# A nanobody interface with an Alteromonadales phosphotyrosine protein phosphatase

The starting design is a 117-residue nanobody (VHH) that rests its three CDR loops and part of its framework against a phosphotyrosine protein phosphatase from Alteromonadales. All structures here are computed, and the effect of each mutation is inferred from those predictions rather than measured.

Target sequence: MNLLFVCSQNKLRSPTAESVFSDVPNVNVRSAGLNNNAEIPLGIEDVVWADCIFVMEQAQKKKLRTHFKEHLKEQRVICLGIPDNYEYMEPALIKLFKQKVPQYIGA

Starting nanobody: QWQLVESGGGLVQAGGSLRLSCTASGFTLSDYHMGWYRQTAGNEREWVAFIKISGATRYADSVKGRFTISRDNAKNTVYLQMNSLKPEDTAVYYCAAFSSRLPEPSWGQGTPVTVSS

Co-folded model of the target and the binder:
Amino acid sequence: MNLLFVCSQNKLRSPTAESVFSDVPNVNVRSAGLNNNAEIPLGIEDVVWADCIFVMEQAQKKKLRTHFKEHLKEQRVICLGIPDNYEYMEPALIKLFKQKVPQYIGA
Amino acid sequence: QWQLVESGGGLVQAGGSLRLSCTASGFTLSDYHMGWYRQTAGNEREWVAFIKISGATRYADSVKGRFTISRDNAKNTVYLQMNSLKPEDTAVYYCAAFSSRLPEPSWGQGTPVTVSS
């Protein structure tokens, strides 16, 4: 199962999720950012690769669907509702991901 | 019993170097992602460096190019090499273990580092 975590800059939230879930068996994880100046900008290849796409906020979900409409087919797109007020690998942010994500990956 | 013990902290002048160690007992460190955090009085713990089970590393922007995280699986130890230290690096340094199997990170007790100007 291929999981893609998406935020705007790919500096804080999405890389935290990638790190947290990188050791789950039978799961592959990537992270990317929707802004052109992100650490790793989201590309078409990432969208096509994913089975599940996790965004942090509803605005990101809308931006993803607008910019990648032609490449979103069977992927599940899920908004986690995690605001942009956490640092990378902040313990509270790790706890939020561990509470919200596992229900979507069957683990 | 599961334990992480940090060592190697102390007093150092600005521009100097320290190597912190974090030794695990009661579990195999190579089965976990490992991180270093630091904390100043009245503030929350700030992430500094991270090493994945795979060996891939990441650093906070404030320490990038100056600090290096590494792991010695034979010694069950993770290291933080801190070079070109600044007074702003003064903090209590904690190591932490992470995995998808842990509901919460496992923390060490901390080792204080003071960088004098």

Numbering is sequential along each chain and follows no antibody scheme. Phosphatase residues are always labelled "target"; all others belong to the binder.

In CDR1, H33 hydrogen-bonds to target S22 and lies against target D23. In CDR2, F50 spans target S19 and M89, K52 touches target S19, I53 meets target D23, and R58 leans on target Y88. In CDR3, F98 contacts target M89 and I94, S100 hydrogen-bonds to target D23, and the backbones of S99 and L102 bond to target K98. Framework residues Y37, W47 and W107 together cover target Y88, M89 and P91.

## The CDR loops around target D23 and K98

Design 1 carries F50->S and L102->S, and is predicted to be strongly destabilizing for binding. Serine removes the aromatic ring lying against target S19 and M89, whereas the backbone bond from position 102 to target K98 needs no particular side chain. The lost ring is a plausible cause, but the variant has no reliable pose and the mutations are not separated. The starting design remains the running best.

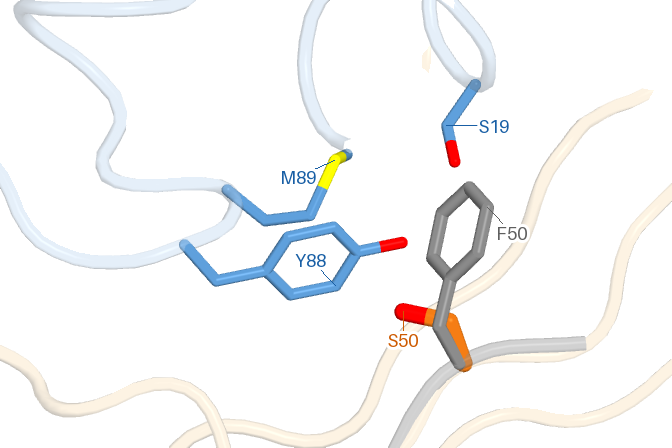
F50->S laid onto the earlier pose near target S19, Y88 and M89, with the old side chain gray, the new one orange and target residues blue. Here and below, any dashes link polar atoms that lie close in one sampled model; the text counts only contacts that most of the models share.

Design 2 sets S99->G, R101->S and E104->D against the running best, and the predicted advantage goes to the running best. Of the original residues, only S99 holds a steady contact, through its backbone to target K98. The variant cannot be placed with confidence, and the contacts do not explain the loss.

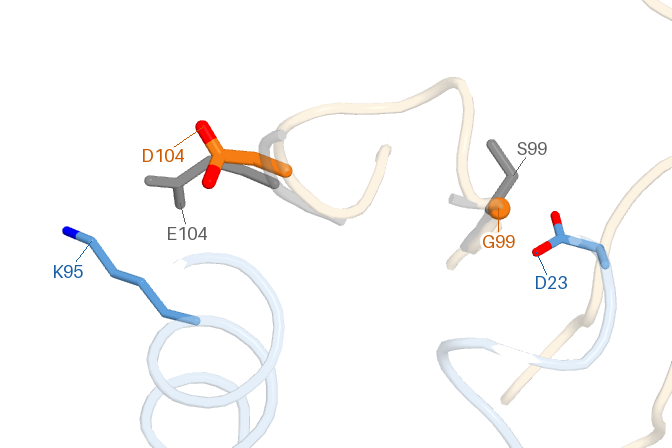
S99->G and E104->D, shown with target D23 and K95.

In design 3, the predicted effect of R58->M and S100->N on binding is a large reduction. R58 had rested on target Y88, while S100 had bonded to target D23 through both backbone and hydroxyl. Methionine lacks arginine's charge and asparagine has a different bonding geometry from serine, so either could contribute; the new contacts are uncertain.

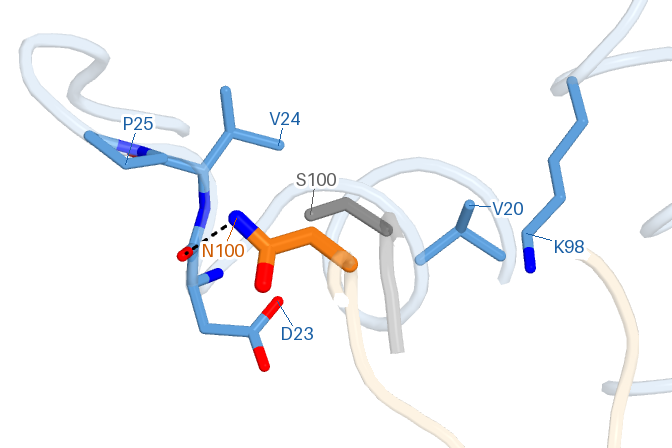
S100->N among target V20, D23, V24 and K98.

With H33->Q, S100->I and L102->E, design 4 is expected to bind the target more readily, and it becomes the running best. Q33 exchanges histidine's bond to target S22 for bonds to target D23 and the backbone of target S19. I100 gives up bonding to target D23 but stays against the nonpolar target V24, and E102 only grazes target K98.

Elsewhere, the I53 backbone gains a bond to target D23, R58 bonds to target Y88, and K52 reaches target S22, while Y37 and F98 lose their packing against target M89. A flexible amide at position 33 may suit this polar patch, although no mutation can be credited alone.

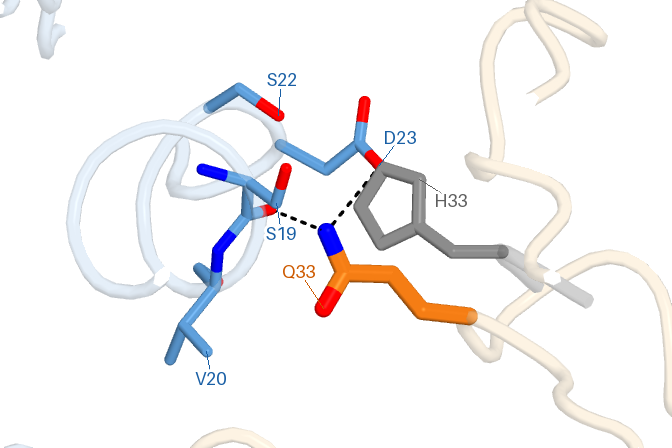
H33->Q beside target S19, V20, S22 and D23.

Design 5 makes the single mutation I53->Q, and the computed verdict is strongly destabilizing for binding. Isoleucine had packed against target D23 while bonding to it through the backbone; with glutamine, no dependable pose emerges. The branched, nonpolar side chain may help hold CDR2 in the shape this bond requires.

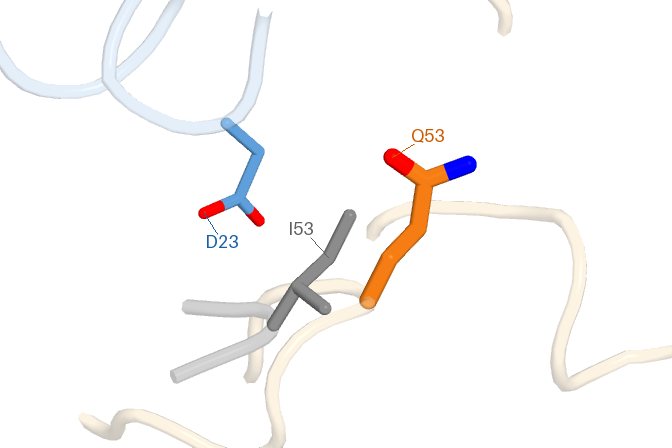
I53->Q next to target D23.

Design 6 compares S99->G and E104->D with the running best, and the predicted advantage goes to the variant, so both mutations are carried forward. G99 keeps the backbone bond to target K98, and the E102 backbone gains one. E104 already forms a salt bridge with target K95 in design 4, and the shorter aspartate preserves it.

Glycine's flexibility or the shorter acid may let CDR3 settle against these lysines. The same pair loses in design 2, which suggests that either R101->S or the different background matters there.

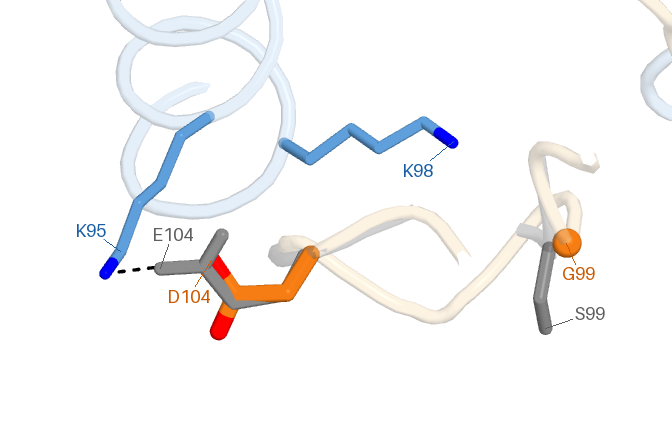
E104->D and S99->G with target K95 and K98.

## CDR2 and CDR3 along the target helices

The modelled effect of F50->V, S54->N and I100->E in design 7 is a large reduction in binding. Valine offers less surface than the ring that covered target S19 and M89. S54 and I100 had made only glancing contacts, but glutamate at position 100 would bring negative charge near target D23. Without a trustworthy pose, both lost packing and repulsion remain conjectures.

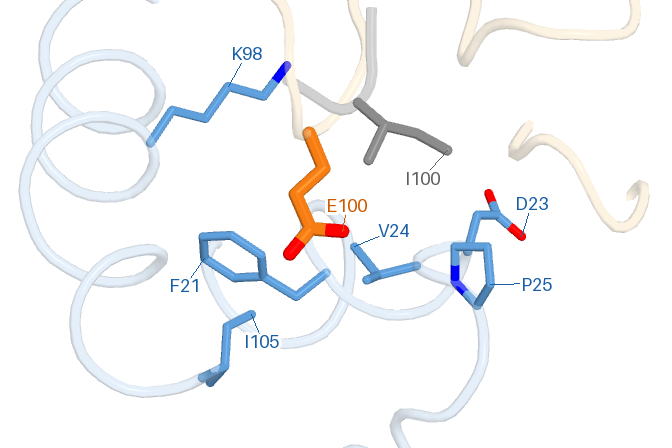
I100->E laid onto the earlier pose, with target F21, D23, V24 and K98.

Carrying K52->R, G99->S and P103->E, design 8 is predicted to bind far less readily. It enlarges the residue against target S19 and S22, restores a side chain where the backbone meets target K98, and removes a proline resting on target K95 and Q99. Crowding or a changed CDR3 shape could be responsible, but the variant's placement is unresolved.

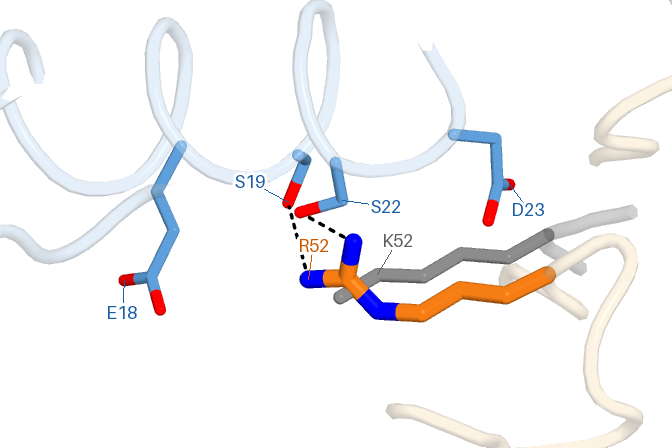
K52->R near target E18, S19, S22 and D23.

Design 9 pairs I53->N with P103->A, a combination computed to be strongly destabilizing for binding. N53 retains the packing and backbone bond at target D23, whereas A103 only brushes target K95, K98 and Q99. K52 also trades contact with target S19 for a bond to target S22. Losing proline's rigidity and packing may matter, though design 5 shows that an amide at position 53 can be costly by itself.

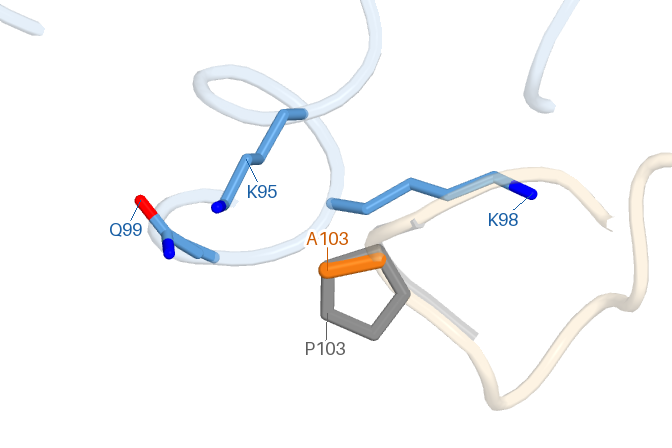
P103->A facing target K95, K98 and Q99.

Design 10 tests K52->A against the running best, with the predicted advantage to the variant, which takes its place. Lysine had pressed against target S19 and S22; alanine scarcely reaches target S22 and D23. Packing also lapses between Q33 and target D23 and between R58 and target Y88, so added packing does not explain the gain. A small side chain may spare the cost of confining and desolvating a long, charged one.

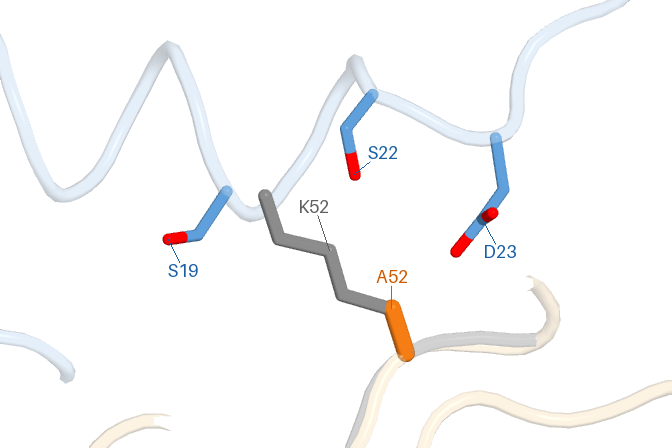
K52->A alongside target S19, S22 and D23.

For design 11, the expected effect of A52->K, I53->Y and D104->E is a large reduction in binding, with no well-defined pose. Lysine reverses the preceding gain, tyrosine puts a bulky ring beside target D23, and glutamate lengthens the acid paired with target K95. Because K52 and E104 both occur in earlier running bests, tyrosine is a reasonable suspect, though it is not isolated.

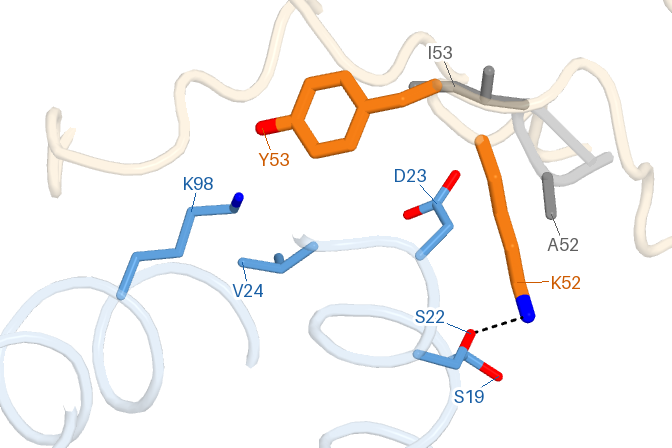
A52->K and I53->Y with target S19, S22, D23 and V24.

With I53->H alone, design 12 is modelled as binding less readily. Histidine keeps both the backbone bond and the packing at target D23. Q33 gains contact with target V20, but R58 loses a hydrogen bond to target S19 that is present in the running best. The ring may therefore shift how CDR2 sits even while its own contacts survive.

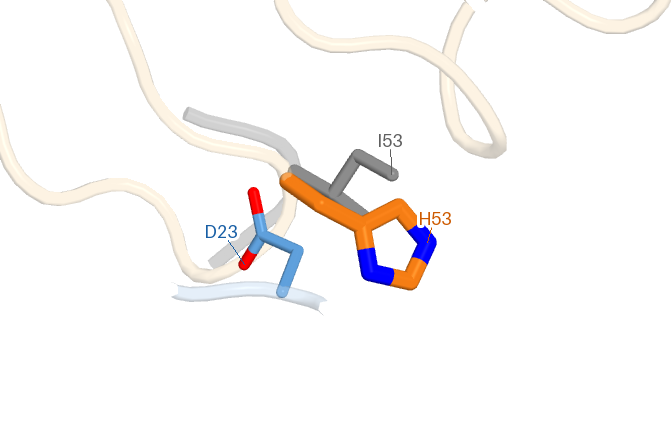
I53->H beside target D23.

Design 13 introduces F50->M and G99->N, and the prediction is a strong destabilization of binding. Methionine is hydrophobic but lacks the flat face that phenylalanine presents to target S19 and M89. Asparagine adds bulk where the backbone approaches target K98. Either could disturb the fit, and the modelled complex is too uncertain to distinguish them.

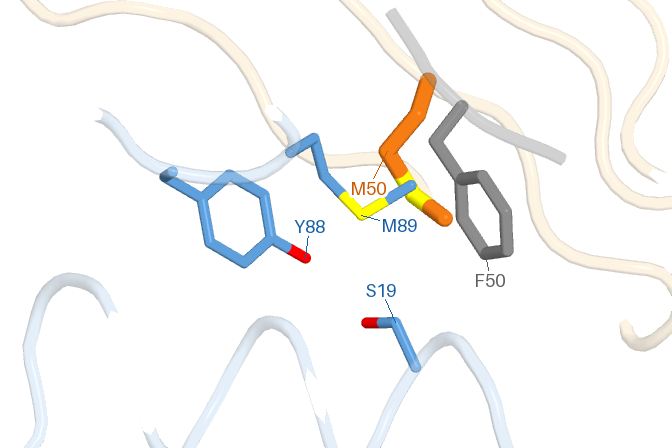
F50->M with target S19, Y88 and M89.

Design 14 weighs A52->R, I53->R and G99->S against the running best, which holds a large predicted advantage. Arginines might seem suited to the acidic target D23, yet no convincing pose forms. They replace a small residue and a branched one that fit beside it, so their bulk may outweigh any attraction. Serine may also alter the backbone near target K98.

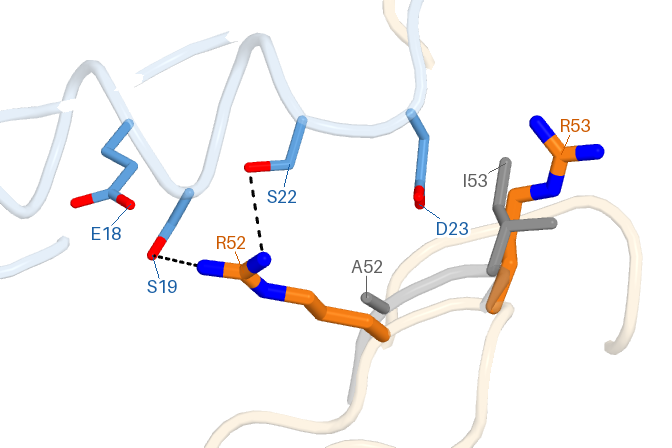
A52->R and I53->R near target E18, S19, S22 and D23.

## Contacts around target S19 and the Y88 to K98 segment

In design 15, the computed effect of Q33->H, G99->S and I100->S, all returns to starting residues, is a large reduction in binding. H33 bonds to target S22, D23 and the S19 backbone, S100 again bonds to target D23, and S99 keeps its backbone bond to target K98. R58 and F98 regain packing on target Y88 and M89, respectively.

However, the I53 and S54 backbones lose their bonds to target D23, and R58 loses its bond to target S19. One reading is that anchoring CDR2 matters more than the contacts recovered elsewhere.

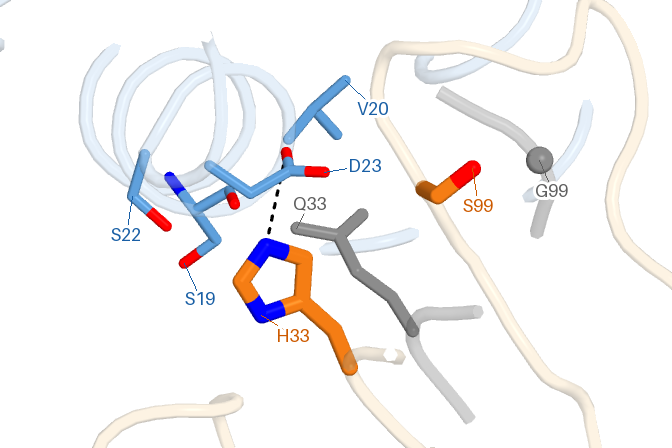
Q33->H and G99->S, shown with target S19, V20, S22 and D23.

Bearing only R58->S, design 16 is predicted to bind far less readily and has no settled pose. Arginine had linked target S19 and Y88 through hydrogen bonds, joining two segments that lie far apart in sequence. Serine can also hydrogen-bond, but is probably too short to span them.

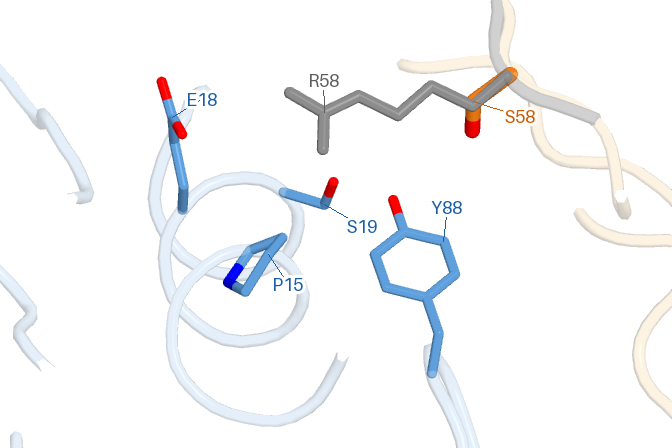
R58->S laid onto the earlier pose, with target P15, E18, S19 and Y88.

Design 17 combines A52->Y and S54->Y, and the modelled verdict is strongly destabilizing for binding. A52 had sat lightly beside target S22 and D23, and the S54 backbone had bonded to target D23. The new contacts cannot be assigned, but large rings would plausibly keep this turn from approaching closely.

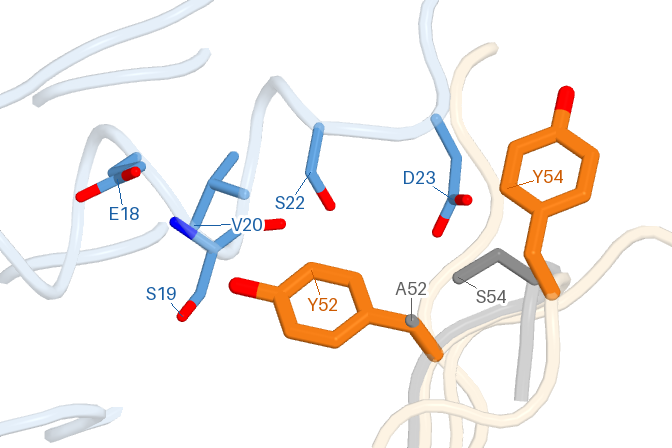
A52->Y and S54->Y laid onto the earlier pose near target E18, S19, S22 and D23.

Design 18 sets F50->Y, R58->G and G99->K against the running best, and the prediction favors the running best by a wide margin. Glycine removes the link between target S19 and Y88, a loss that may suffice given design 16. Tyrosine also adds a hydroxyl near target M89, and lysine brings a like charge toward target K98. No reliable pose is available to separate these effects.

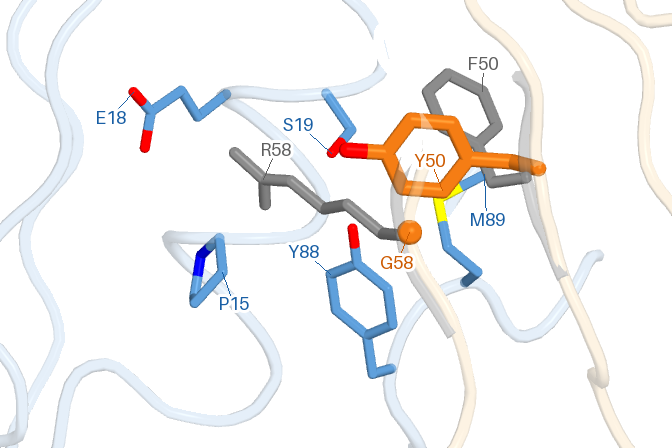
F50->Y and R58->G laid onto the earlier pose, with target E18, S19, Y88 and M89.

The predicted effect of F98->R and G99->Y in design 19 is a large reduction in binding. Arginine puts a charge where phenylalanine had met the hydrophobic target I94, and tyrosine may obstruct the backbone's approach to target K98. Both explanations rest on the earlier contacts, since the variant's position is uncertain.

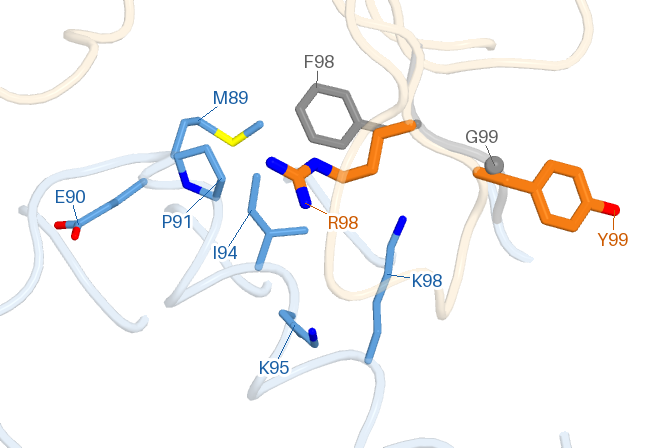
F98->R and G99->Y laid onto the earlier pose among target M89, P91, I94, K95 and K98.

## The whole interface

The best design overall is design 10, which carries H33->Q, K52->A, S99->G, S100->I, L102->E and E104->D. Its interface is modelled with confidence, and its predicted binding is far better than that of the starting design.

Final nanobody: QWQLVESGGGLVQAGGSLRLSCTASGFTLSDYQMGWYRQTAGNEREWVAFIAISGATRYADSVKGRFTISRDNAKNTVYLQMNSLKPEDTAVYYCAAFGIREPDPSWGQGTPVTVSS

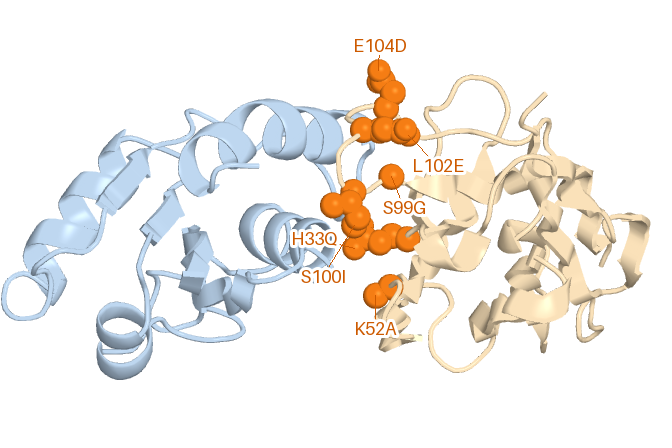
The final complex, with the target pale blue, the binder pale orange and side chains that differ from the start as orange spheres.

Along target S19 to D23, the predictions favor a compact CDR2 whose backbone bonds to target D23 at positions 53 and 54. Single mutations give the clearest guidance: alanine over lysine at 52, isoleucine over glutamine or histidine at 53, and arginine over serine at 58, where it reaches target S19 and Y88. A hydrogen-bonding glutamine at 33 and a nonpolar isoleucine at 100 are favored as part of a group that includes E102.

At target K95 and K98, the favored CDR3 has glycine at 99, proline at 103 and aspartate at 104, combining backbone bonds, packing and a salt bridge. F50 and F98 supply aromatic surfaces for target M89 and I94, respectively. These preferences rest on combined mutations, and the framework aromatics Y37, W47 and W107 contact the target but are never varied.

The predictions argue against bulky residues at 52, 54 or 99, against replacing I53, R58 or either interface phenylalanine, and more tentatively against an acid at 100. Overall, they favor side chains that let the loop backbones reach the target, even when this means giving up some side-chain contact.